The starting design is a 63-residue minibinder whose three helices and N-terminal loop lie against a mostly helical surface of its target, a DUF3144 domain-containing protein from Asticcacaulis.

Target: MTTPTITNEVFRQMAADHIDLTNSHAHKSSIGEAGGALLQAATRYTAFSCAAQSADKTQFLAARKLNVDQLTAQFRELLLSHYDDFGDNYETYLK

Starting design: QVRRPKDPKAEEKRTKKVAERLVDVLRRELGLSDEEIEASIEALAPFYSPLLLQKMKEAFRAQ

All structures and outcomes here are model predictions, untested by experiment.

The binder's first helix forms salt bridges with target R12 and D85 and lays leucines along target D69 to E77. Its second helix meets target Q70 and L71, and its third lies against the target's N-terminal segment. Each design mutates the best binder so far, the incumbent.

L30→F is worth a look, because it leaves predicted binding about where it was. The ring, on the first helix, keeps leucine's contacts with target D69 and Q70 and adds A73, but extra contact need not pay. The incumbent stays.

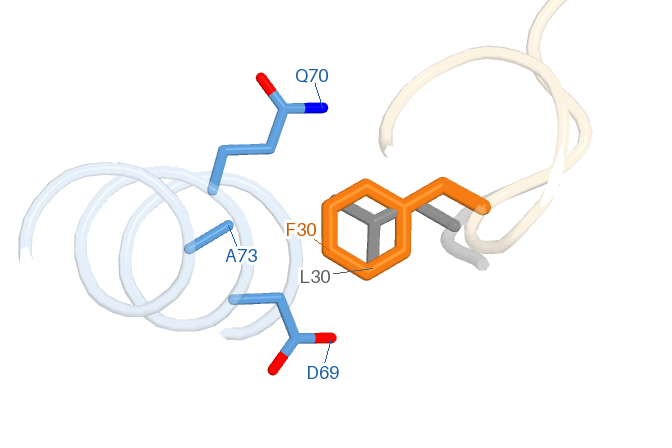
L30→F beside target D69, Q70 and A73, with the old side chain gray, the new one orange and target residues blue. These views use one predicted model apiece and draw its polar contacts as dashes; the text counts only contacts that most of the models share.

Given R4→W, the design is expected to surpass the incumbent in binding. This loop arginine made a hydrogen bond to target H82 and a salt bridge with D85; tryptophan instead rests against R12, A15, A16, I19 and H82. Covering that partly hydrophobic patch probably outweighs the lost polar bonds. W4 is carried forward.

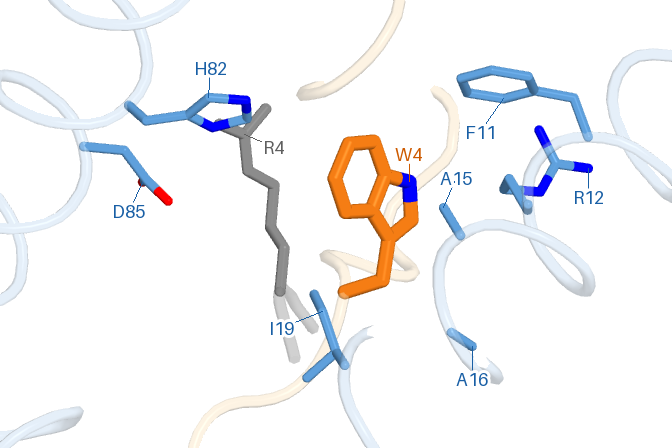
R4→W among target R12, A15, A16, I19, H82 and D85.

In our computational screen, S49→W/P50→F is predicted to weaken binding sharply. Binder S49 touched target F11, while P50, starting the third helix, nestled against target I6, T7, N8 and F11. The mutant cannot be placed reliably, perhaps because two large rings do not fit, and is dropped.

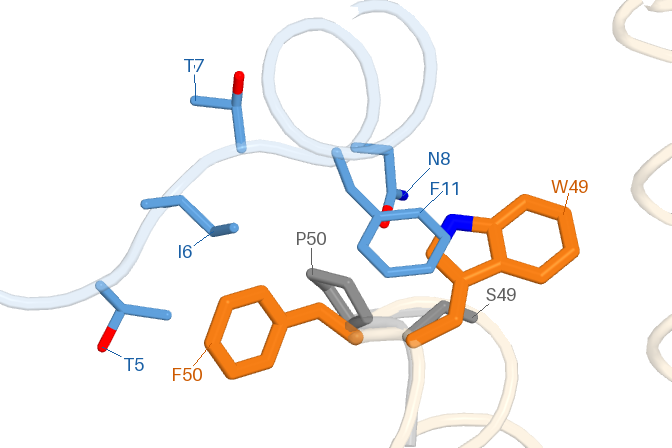
S49→W/P50→F near target I6, T7, N8 and F11.

For this binder, Q1→N is modelled as binding-neutral. The terminal residue still touches target N23 and gains a hydrogen bond to H27, which may be worth little at a flexible chain end. The incumbent stands.

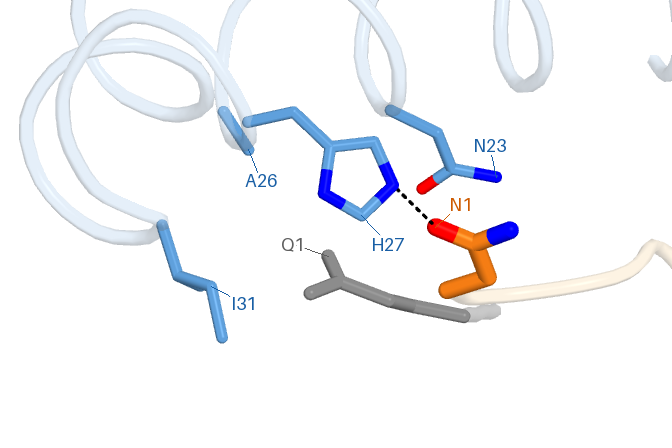
Q1→N near target N23 and H27.

L30→H/P50→Y deserves attention, because it greatly impairs predicted binding. Leucine's contacts with target D69 and Q70, and proline's around target F11, give way to an uncertain placement. Replacing proline with an aromatic is again a suspect, though histidine may contribute. Neither is kept.

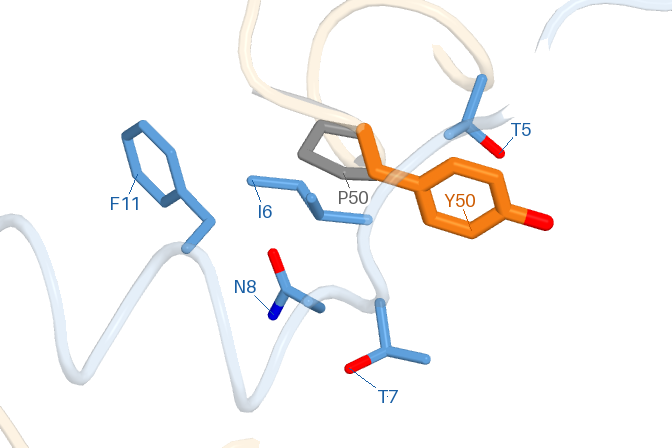
P50→Y near target I6, T7, N8 and F11.

Given L30→F, now alongside W4, the design is expected to bind about as well as the incumbent. The ring again adds target A73 to D69 and Q70, and again is not adopted.

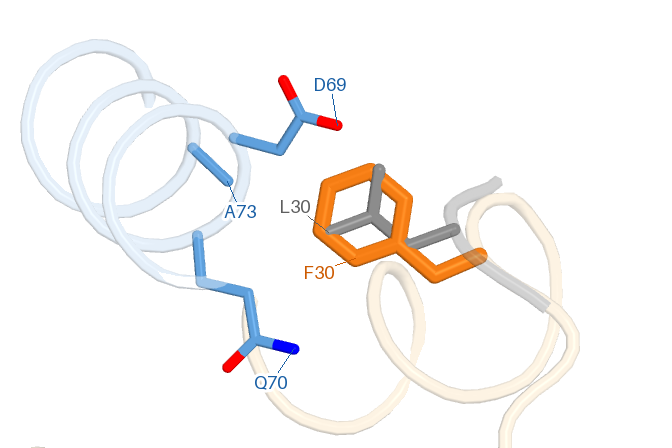
L30→F beside target D69, Q70 and A73.

In our screen, P8→K/L26→Y is predicted to strengthen binding. On the first helix, lysine replaces a proline with no steady contact and forms a salt bridge with target E9, despite the like charge of R12 nearby. Tyrosine lies on target Q70 as leucine did, and binder L32 gains target L66. Either the charge pair or the broader ring could be responsible; both enter the incumbent.

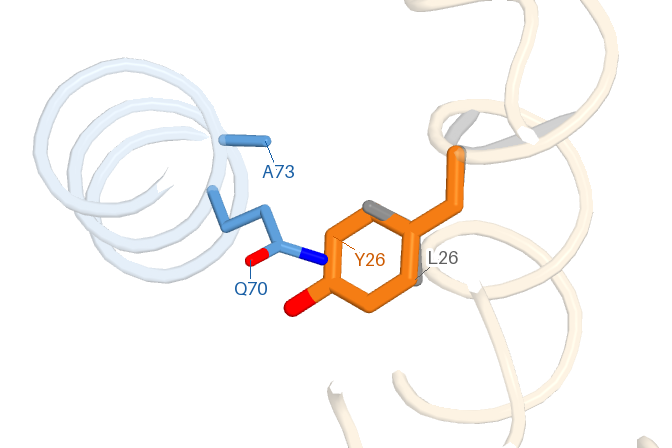
L26→Y beside target Q70 and A73.

For this binder, K8→D/L22→V severely hinders modelled binding. Aspartate pairs with target R12 in place of E9, while the shorter valine leaves target A73 and Q74 for E77. Losing leucine's packing and helix preference may be the cost, but the mutations are not separated. Both are discarded.

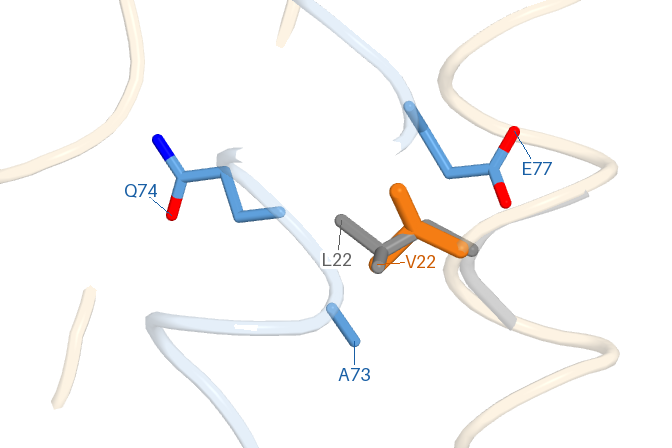
L22→V beside target A73, Q74 and E77.

P5→W/P50→Y merits a look, because it greatly impairs computed binding. Binder P5, in the loop, only grazed target D85, whereas P50 fitted against target P4, I6, T7, N8 and F11. No dependable arrangement emerges, which again suggests that position 50 cannot take an aromatic ring. The incumbent remains.

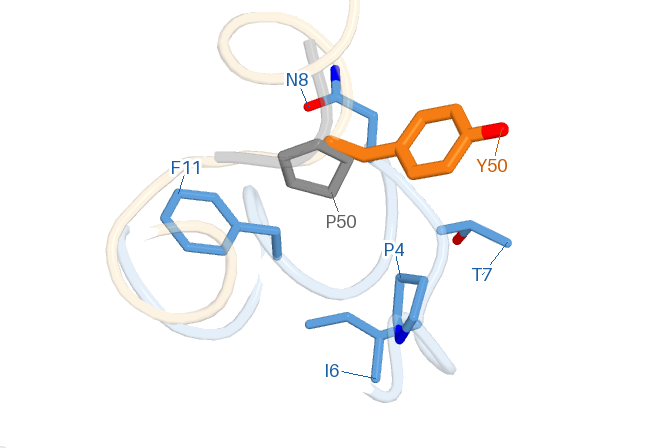
P50→Y near target P4, I6, T7, N8 and F11.

Given L44→M/Y48→M, the design is expected to bind better than the incumbent, and replaces it. On the second helix, M44 keeps target Q70 and adds L71; in the following loop, M48 only brushes target F11 and Q74, where tyrosine pressed on Q74. Binder P46 gains target Q53 and binder F47 regains a backbone hydrogen bond to target Q74, though binder L32 loses target L66. Flexible methionines may let this region settle closer.

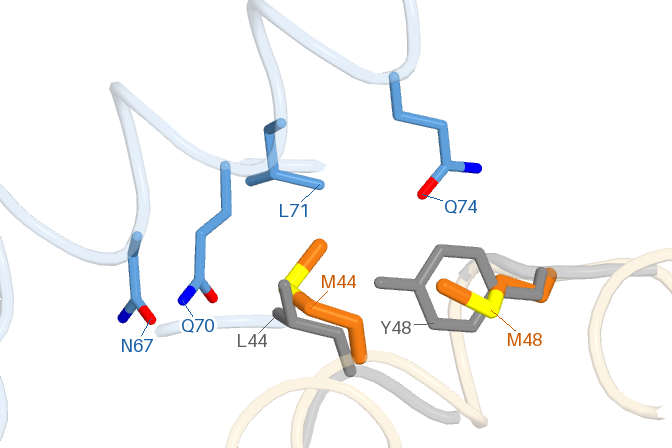
L44→M/Y48→M beside target Q70, L71 and Q74.

In our screen, Y26→L/L51→F is predicted to weaken binding. Leucine scarcely reaches target Q70, where tyrosine rested, and binder M44 loses target L71. Position 51, on the third helix, keeps its backbone hydrogen bond to target N8. This hints that tyrosine matters, without isolating it. Neither mutation is kept.

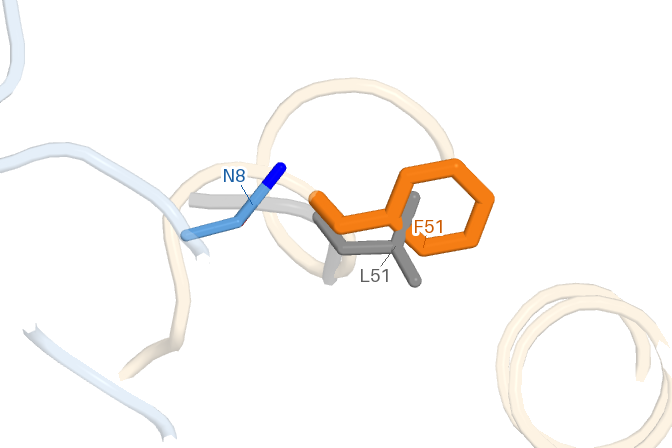
L51→F beside target N8.

For this binder, R14→H/E42→Y hinders predicted binding. Histidine, shorter and mostly uncharged, loses arginine's salt bridge from the first helix to target D85. Tyrosine loses glutamate's hydrogen bond from the second helix to target T2. Either loss could matter, and the incumbent stays.

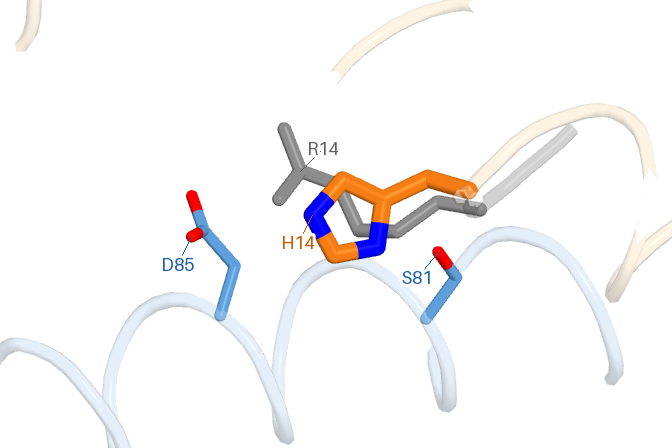
R14→H beside target S81 and D85.

V2→S/S40→L is worth examining, because it strongly impairs predicted binding. Serine at loop position 2 keeps the backbone hydrogen bond to target N23 but gives up valine's hydrophobic contact with I19. Leucine, on the second helix, touches target L66 and Q70 but cannot replace the hydroxyl's hydrogen bond to Q70. Both are plausible costs, and the design is dropped.

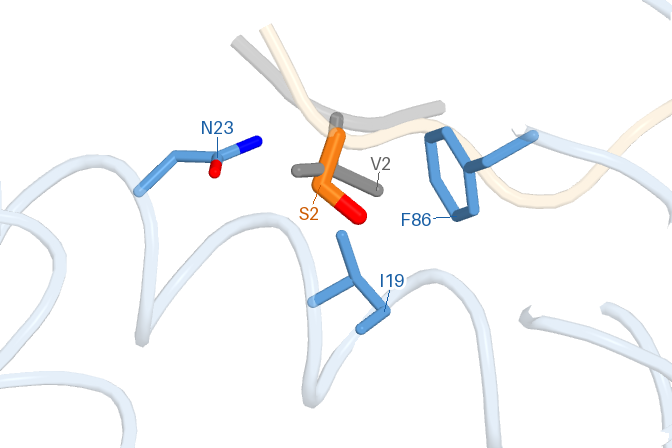
V2→S near target I19, N23 and F86.

Given F47→Q, the design is expected to roughly equal the incumbent in binding. The second-helix ring touched target T46, S49, C50, Q53 and L71. Glutamine retains L71 and the backbone bond to Q74, and hydrogen-bonds to target S49, while binder L52 gains target Q74. These changes may offset one another; F47 stays.

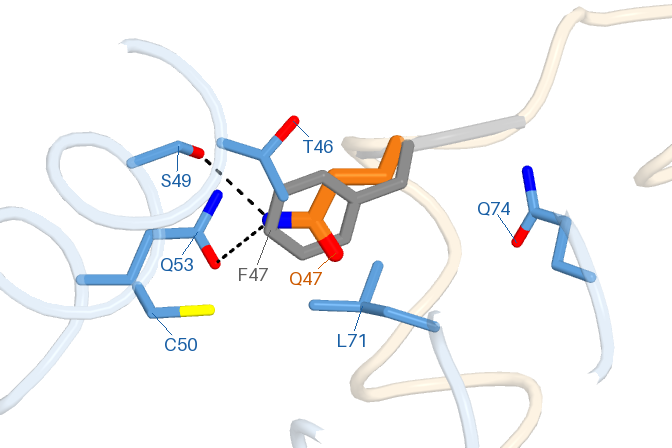
F47→Q among target T46, S49, C50, Q53, L71 and Q74.

In our screen, S40→K/L52→F is predicted to weaken binding substantially. Lysine touches target Q70 without serine's hydrogen bond. Phenylalanine, on the third helix, lies against target Q74 and L78, where leucine only skimmed Q74. Losing the serine bond again accompanies a large decline, though crowding by the ring is also possible. Neither is retained.

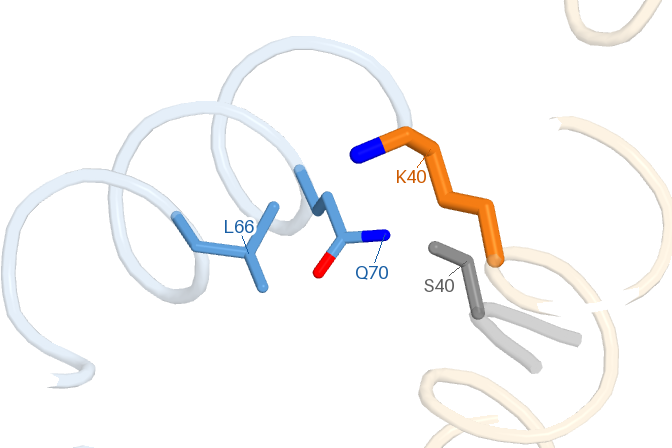
S40→K beside target L66 and Q70.

For this binder, F47→H is computed to be binding-neutral. Histidine sheds most of phenylalanine's contacts but, like glutamine, keeps target L71 and the backbone bond to Q74, while binder L52 again gains target Q74. The wider packing therefore seems dispensable. The incumbent is unchanged.

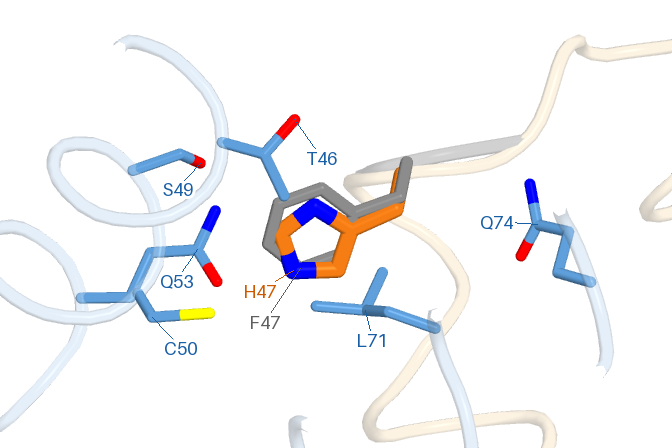
F47→H among target T46, S49, C50, Q53, L71 and Q74.

L30→F/E42→D deserves a look, because it improves predicted binding. Phenylalanine covers target D69, Q70 and A73, where leucine now only grazed the first two. The shorter aspartate trades glutamate's hydrogen bond to target T2 for contact with M1, which binder K57 also gains. Since L30→F alone was neutral in earlier backgrounds, the gain may come from aspartate, the pairing or the changed surroundings. Both are kept.

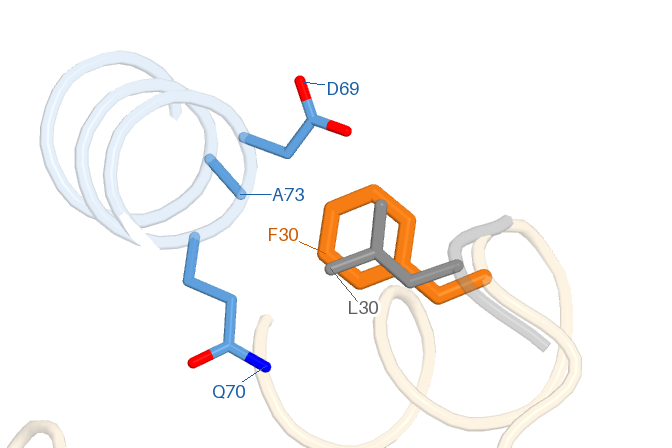
L30→F beside target D69, Q70 and A73.

This design is the best overall and is predicted to bind far better than the start. It carries R4→W/P8→K/L26→Y/L30→F/E42→D/L44→M/Y48→M.

Final design: QVRWPKDKKAEEKRTKKVAERLVDVYRREFGLSDEEIEASIDAMAPFMSPLLLQKMKEAFRAQ

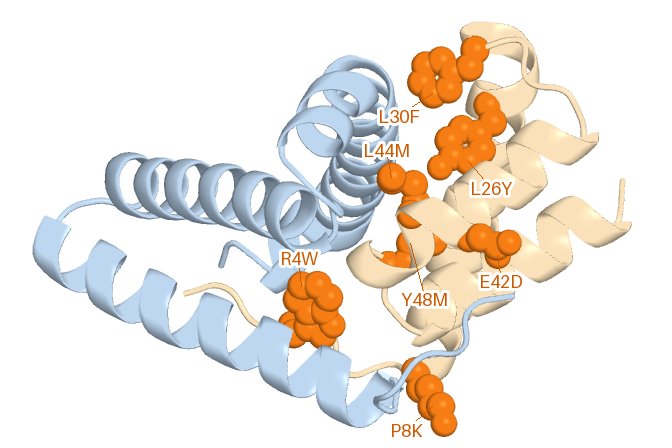
The whole final complex, with the target pale blue, the binder pale orange and side chains that differ from the start as orange spheres.

The predictions favor a binder that covers the target's helices with large side chains while preserving a few polar bonds. The clearest case is tryptophan at binder position 4, over target R12, A15 and H82, the only gain traced to a single mutation. Paired mutations support aromatics at binder positions 26 and 30 around target Q70, flexible methionines at 44 and 48, lysine at 8 and a short acid at 42.

With the same caution, they favor keeping the binder's hydrophobic V2 and L22, positive R14 facing target D85, and small S40 hydrogen-bonded to target Q70. Binder position 47 accepts phenylalanine, glutamine or histidine. Above all, they argue against long side chains at binder position 40, and against aromatics in place of the compact P50 beside the target's N-terminal segment.